Antibody mutations at a helical surface of GvpG

The antibody Fv considered here covers a largely helical surface of the bacterial gas vesicle protein GvpG. This surface offers hydrophobic patches of leucine, isoleucine and methionine, alongside tyrosines, lysines and acidic side chains.

The target sequence is: MVIKGVIKIFETIIDYAEKEYYSTPAIQKKLMELNILYEEGKILKKEYEKTQDDLIERLLESRQKESDEQED

The starting design is: VH: QVQLVQSGAEVKKPGASVKVSCKASGYGATLYNKHWVRQAPGQGLEWMGRILPVIGATKYAPRLQDRVTMTRDTSTSTVYMELSSLRSEDTAVYYCARDPSRYDNKDYWGQGTTVTVSS VL: DVVMTQSPLSLPVTLGQPASISCKSSQSLQESAGNILLNWFQQRPGQSPRRLIYEGSNRDSGVPDRFSGSGSGTDFTLKISRVEAEDVGVYYCMQDLQFPLTFGQGTRLEIK

All structures and outcomes here are computed, and none has been checked by experiment. Residues are numbered sequentially along each chain, without an antibody numbering scheme.

In the starting design, CDR-H1 of VH lies against target Ile56, Leu59 and Leu60. CDR-H2 covers target Gln28, Leu31 and Met32 and reaches Asn35 and Glu39, while CDR-H3 meets the acidic target residues Asp53, Asp54 and Glu57. VL takes up target Tyr38, Leu44, Lys45 and Lys46.

Q: What happens when we change VH arginine 50 to phenylalanine, in CDR-H2?

A: The mutant is a poorer predicted binder. Arginine hydrogen-bonds to target Asn35 and forms a salt bridge with target Glu39. Phenylalanine can do neither, but it cannot be placed reliably, so the cause of the loss remains uncertain. The starting design stays.

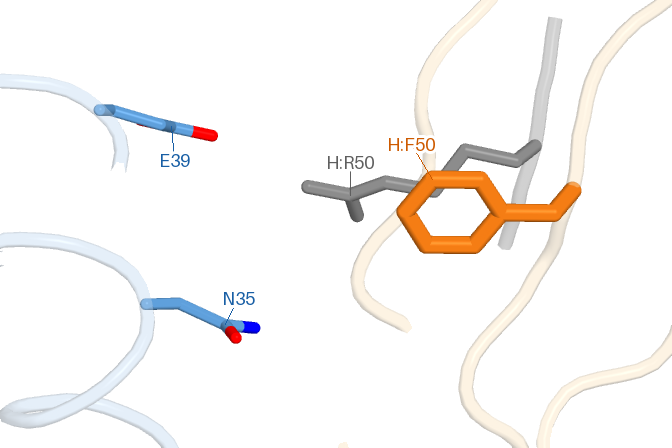
VH arginine 50 to phenylalanine, with the old side chain in gray, the new one in orange, and target Asn35 and Glu39 in blue. Throughout, dashed lines are the polar contacts of just the one model drawn; the discussion ignores those that don't recur across predictions.

Q: What about VH arginine 102 to lysine together with VH tyrosine 103 to serine, in CDR-H3?

A: The pair is predicted to be neutral and is not kept. Lysine retains the backbone hydrogen bond to target Asp53 but lacks arginine's packing there and its salt bridge to target Asp54. Serine only grazes target Glu57, where tyrosine packs. These side-chain contacts appear dispensable in this setting.

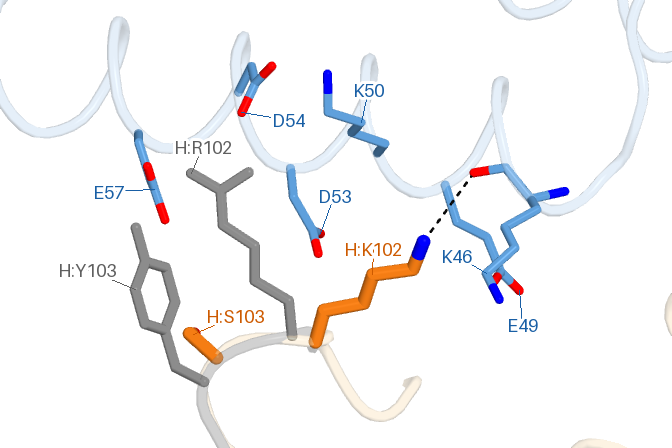
VH arginine 102 to lysine and tyrosine 103 to serine, near target Asp53, Asp54 and Glu57.

Q: How does VH threonine 30 to asparagine, in CDR-H1, fare alongside VL leucine 101 to phenylalanine, in CDR-L3?

A: This is a predicted gain, and both mutations carry forward. Threonine's hydrogen bond to target Arg63 goes, and asparagine finds no lasting partner. Phenylalanine lightly touches target Tyr38 and Lys45, whereas leucine has no regular contact. Elsewhere, VL Phe99 gains packing on target Glu39, and VH Arg102 loses its backbone hydrogen bond to target Asp53. The larger ring may fill space at the interface, but neither mutation can be credited alone.

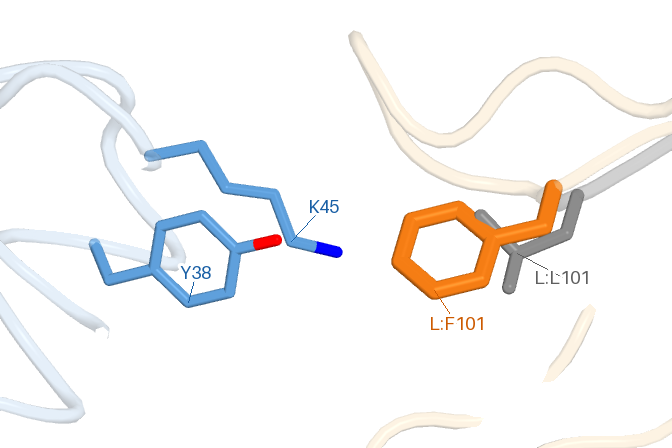
VL leucine 101 to phenylalanine, with target Tyr38 and Lys45.

Q: What comes of changing VL glutamate 31 to aspartate, in CDR-L1?

A: The mutant is expected to be a stronger binder and becomes the best design so far. Both acids rest against target Leu44, but aspartate lacks the hydrogen bond to the backbone of target Lys45, and VL Phe99 leaves target Glu39. These lost contacts do not explain the improvement.

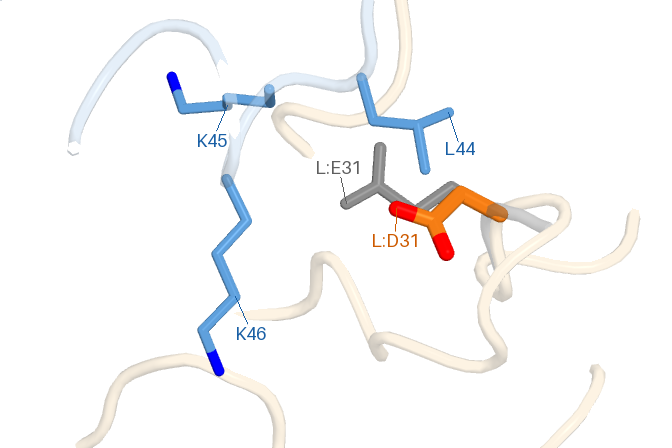
VL glutamate 31 to aspartate, beside target Leu44, Lys45 and Lys46.

Q: Suppose we change VH isoleucine 55 to proline, in CDR-H2?

A: The mutation is predicted to be deleterious and is dropped. Isoleucine spans target Gln28, Leu31 and Met32, while proline reaches only Met32. VH Arg102 also loses a hydrogen bond to the backbone of target Lys50. New hydrogen bonds from VH Tyr27 to target Glu57 and VH Asn33 to target Gln52 do not compensate, nor does VH Leu52 settling on target Asn35. Proline's compact ring probably covers this patch too poorly.

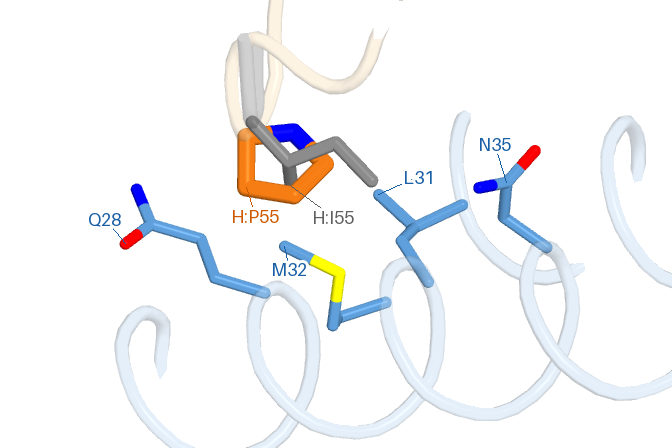
VH isoleucine 55 to proline, with target Gln28, Leu31, Met32 and Asn35.

Q: What should we expect from VL asparagine 35 to aspartate, in CDR-L1?

A: Predicted binding is about the same, so asparagine stays. Aspartate keeps the packing on target Lys46 and adds a salt bridge to it, and VL Asp96 no longer sits near the like-charged target Glu49. The new charge pair may only repay the cost of shedding water.

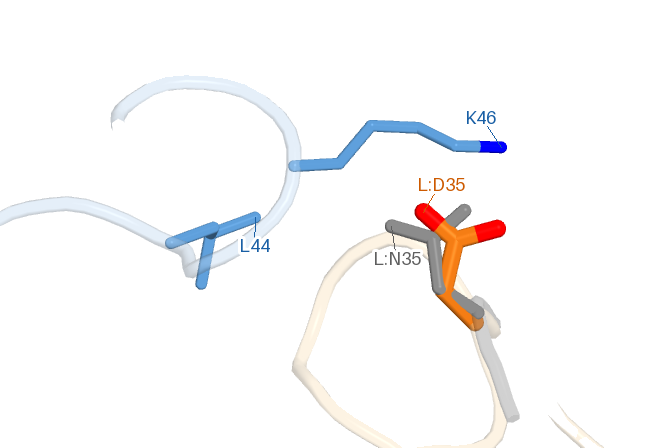
VL asparagine 35 to aspartate, near target Leu44 and Lys46.

Q: And VH asparagine 33 to phenylalanine, in CDR-H1?

A: This is predicted to be neutral and is not adopted. A hydrogen bond to target Tyr48 gives way to packing against the same residue, and VH Lys59 gains contact with target Glu39. It looks like an even exchange.

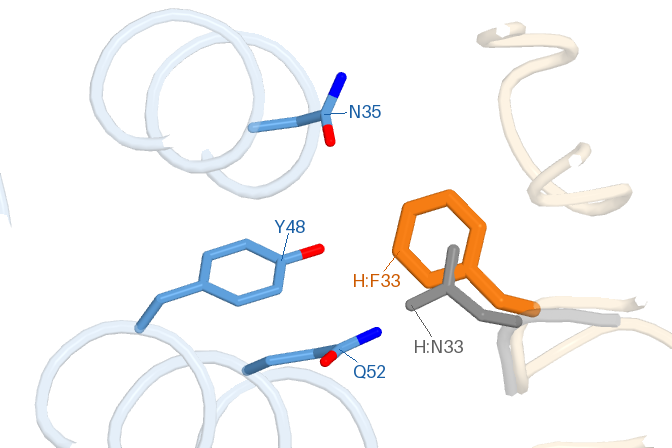
VH asparagine 33 to phenylalanine, with target Asn35, Tyr48 and Gln52.

Q: How does the design respond to VH threonine 58 to valine, in CDR-H2?

A: There is no clear predicted gain or loss, and threonine remains. The two side chains are similar in size and each merely brushes target Glu39, so the hydroxyl probably matters little.

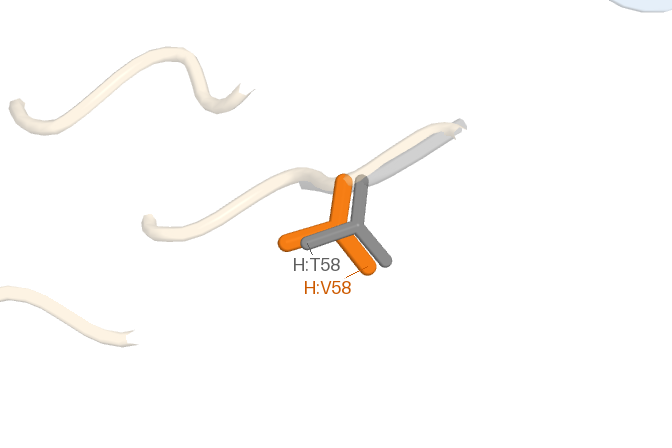
VH threonine 58 to valine, with no target residue close enough to be drawn.

Q: What follows from VH glycine 28 to leucine, in CDR-H1?

A: The mutant is a better predicted binder, and leucine is kept. Glycine has no consistent target contact, and leucine only just reaches target Leu60. Around it, VH Tyr32 gains a hydrogen bond to target Asp53, VH Lys59 meets target Glu39, and VH Tyr103 shifts from target Glu57 to Leu60. VH Arg102 gives up its hydrogen bond to the backbone of target Lys50. The benefit may come more from this resettling of the loops than from leucine's own contact.

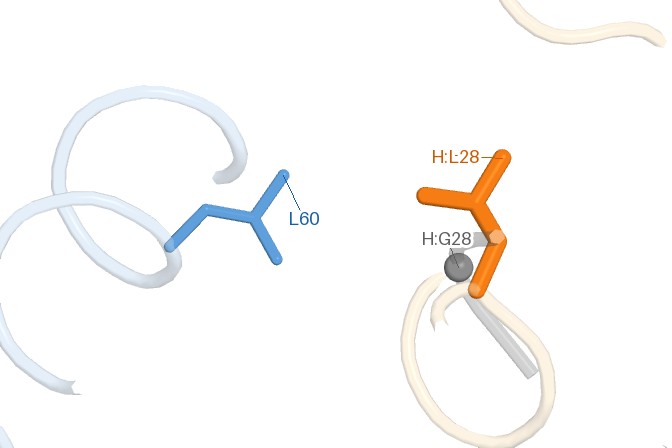
VH glycine 28 to leucine, beside target Leu60.

Q: What if VL aspartate 31 to histidine, in CDR-L1, is combined with VL phenylalanine 99 to methionine, in CDR-L3?

A: The result is a large predicted loss, and both are discarded. In the best design so far, aspartate lies against target Leu44 and phenylalanine against target Tyr38. Neither replacement has a dependable modelled position, so we cannot tell which does the damage, or how.

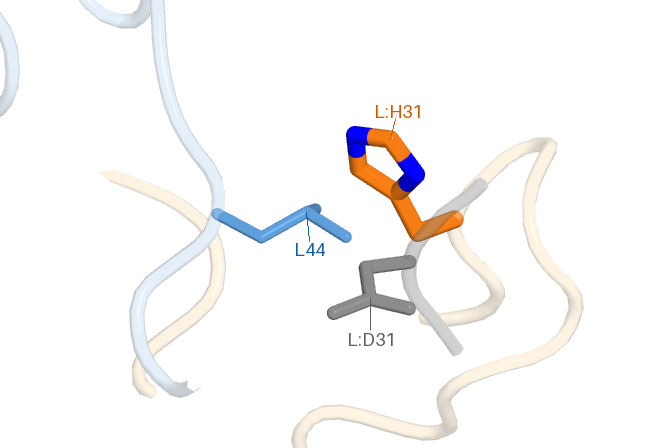
VL aspartate 31 to histidine, with target Leu44.

Q: Where does VH isoleucine 55 to tyrosine, in CDR-H2, leave us?

A: This mutant is expected to be a much weaker binder, so isoleucine stays. Tyrosine keeps target Met32 and adds packing and a hydrogen bond at target Asn35, but abandons target Gln28 and Leu31. VH Leu28 gains packing on target Ile56 and Leu60, while VH Leu31 moves from target Leu60 to Leu59. VH Lys59 leaves target Glu39, and VH Arg102 loses a salt bridge to target Asp53. As with proline, uncovering target Gln28 and Leu31 is a plausible cause.

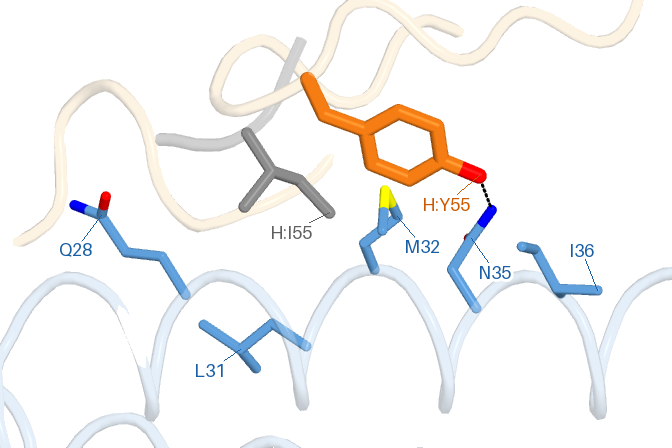
VH isoleucine 55 to tyrosine, among target Gln28, Leu31, Met32, Asn35 and Ile36.

Q: What is the effect of VH leucine 31 to histidine, in CDR-H1, with VH tyrosine 103 to arginine, in CDR-H3?

A: Together they are predicted to be deleterious, and neither is retained. Histidine contacts target Ile56 and Leu60 as leucine does, while arginine trades tyrosine's packing on Leu60 for a salt bridge to target Glu57. VH Leu28 closes onto target Leu60 as VH Tyr27 leaves it, and VH Val54 loses target Gln28. More polar side chains may suit this hydrophobic patch less well, though their effects cannot be separated.

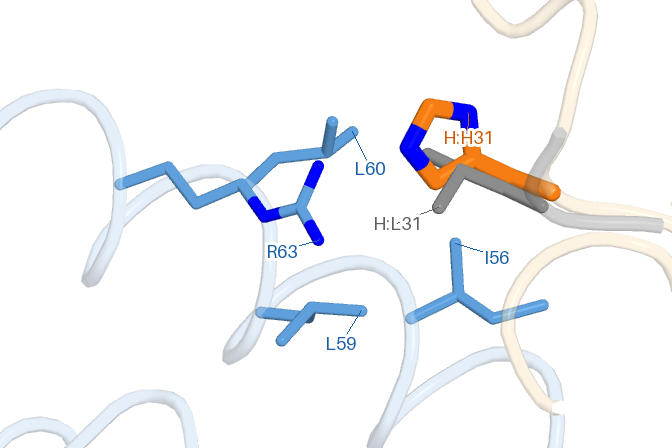
VH leucine 31 to histidine, with target Ile56, Leu59, Leu60 and Arg63.

Q: How about VL asparagine 35 to tyrosine, in CDR-L1?

A: The mutant is expected to bind about as well and is set aside. Tyrosine lies against target Lys46 just as asparagine does. With aspartate also neutral, this position seems tolerant of both size and charge.

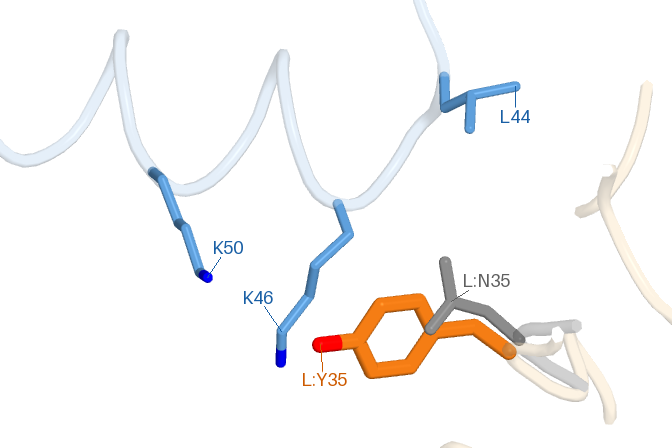
VL asparagine 35 to tyrosine, near target Leu44, Lys46 and Lys50.

Q: What does VH arginine 50 to tryptophan do in CDR-H2?

A: It is predicted to be neutral, and arginine remains. The polar links to target Asn35 and Glu39 go, but tryptophan packs against target Tyr38 and Tyr48, and VH Asn33 gains a hydrogen bond to target Gln52. A positive charge therefore seems optional here. The broad indole ring may supply compensating contacts that the smaller phenylalanine cannot, although that mutant has an earlier design as its background.

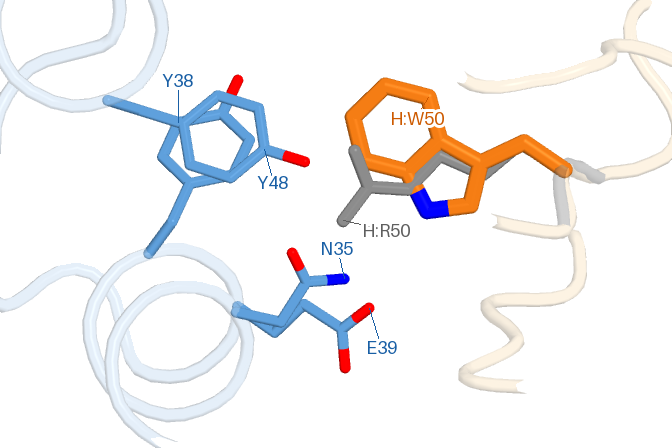
VH arginine 50 to tryptophan, with target Asn35, Tyr38, Glu39 and Tyr48.

Q: What do we get from VH leucine 28 to phenylalanine, in CDR-H1?

A: We get a predicted loss, so leucine is retained. The ring makes fuller contact with target Leu60, but neighbouring VH Tyr27 loses its own packing there. The two aromatic side chains may be competing for the same small surface.

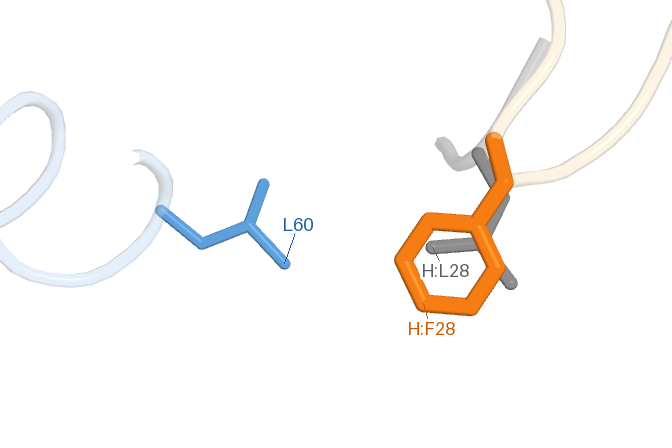
VH leucine 28 to phenylalanine, beside target Leu60.

Q: Suppose we pair VL glutamate 55 to glutamine, in CDR-L2, with VL phenylalanine 99 to arginine, in CDR-L3?

A: Predicted binding is essentially unchanged, and the pair is not carried forward. Glutamine only skims target Lys46 and Glu49, giving up a salt bridge to the first and a nearby like charge at the second. Arginine preserves the packing on target Tyr38, adds a hydrogen bond to it, and forms a salt bridge with target Glu39, as does VH Lys59. Gains and losses may cancel.

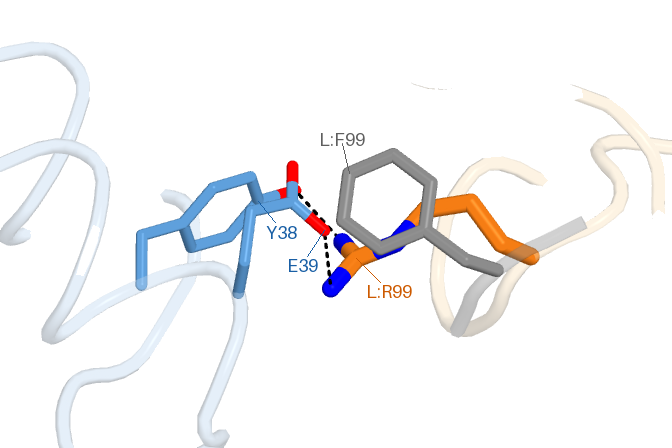
VL phenylalanine 99 to arginine, with target Tyr38 and Glu39.

Q: What happens with VL aspartate 31 to tryptophan, in CDR-L1, plus VL glutamate 55 to aspartate, in CDR-L2?

A: The mutant is a far poorer predicted binder and is dropped. Tryptophan still contacts target Leu44. The shorter acid at VL position 55 keeps the salt bridge to target Lys46 and avoids target Glu49, but no longer packs against the lysine. VL Arg51 also comes near the like-charged target Lys45. Both mutants that replace VL Asp31 with a ring fare badly, which suggests a preference for the small acid, but each carries a second mutation.

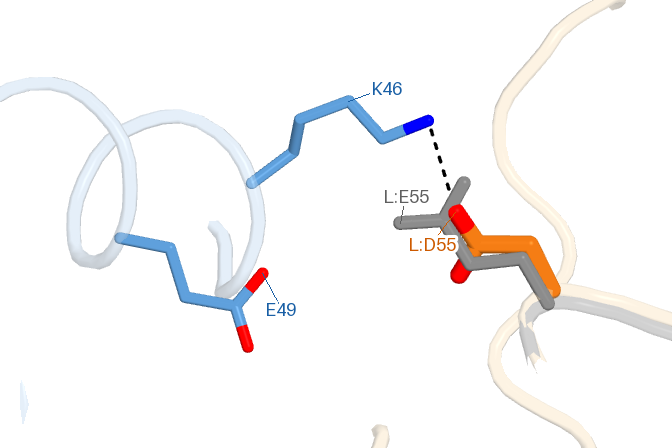
VL glutamate 55 to aspartate, near target Lys46 and Glu49.

The best design overall combines VH glycine 28 to leucine, VH threonine 30 to asparagine, VL glutamate 31 to aspartate and VL leucine 101 to phenylalanine. It is a far better predicted binder than the starting design, and its interface is modelled with moderate confidence.

Its sequence is: VH: QVQLVQSGAEVKKPGASVKVSCKASGYLANLYNKHWVRQAPGQGLEWMGRILPVIGATKYAPRLQDRVTMTRDTSTSTVYMELSSLRSEDTAVYYCARDPSRYDNKDYWGQGTTVTVSS VL: DVVMTQSPLSLPVTLGQPASISCKSSQSLQDSAGNILLNWFQQRPGQSPRRLIYEGSNRDSGVPDRFSGSGSGTDFTLKISRVEAEDVGVYYCMQDLQFPFTFGQGTRLEIK

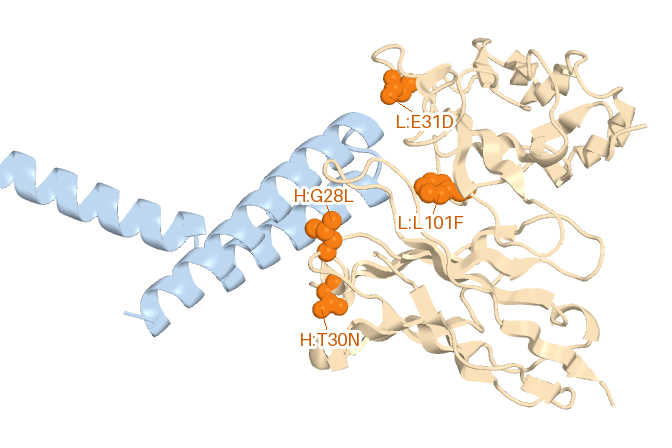
The whole final complex, with the target in pale blue, the binder in pale orange, and side chains that differ from the start as orange spheres.

On this target, the predictions favor well-fitted nonpolar cover for the hydrophobic patches. VH Ile55 suits target Gln28, Leu31 and Met32 better than proline or tyrosine does. VH Tyr27, Leu31, Tyr32 and Tyr103 cover the patch at target Ile56 and Leu60, with leucine preferred to glycine or phenylalanine at the adjacent VH position 28.

Around target Leu44, Lys45 and Lys46, the favored design presents acids: a short aspartate at VL position 31, with VL Asp96 and Glu55 pairing with the lysines. Near target Tyr38 and Glu39, VH position 50 accepts arginine for polar contacts or tryptophan for aromatic packing, and VL Phe99 rests on the tyrosine. VL Phe101 and VH Asn30 are supported only as a pair.

There appears to be latitude at VL position 35 and VH positions 33, 58 and 102. The predictions argue against uncovering target Gln28 and Leu31 or displacing VH Tyr27 and, less certainly, against polar replacements around target Leu60 or a ring at VL position 31. An added salt bridge or hydrogen bond does not by itself ensure a predicted gain, so each mutation must be weighed together with what its neighbours lose.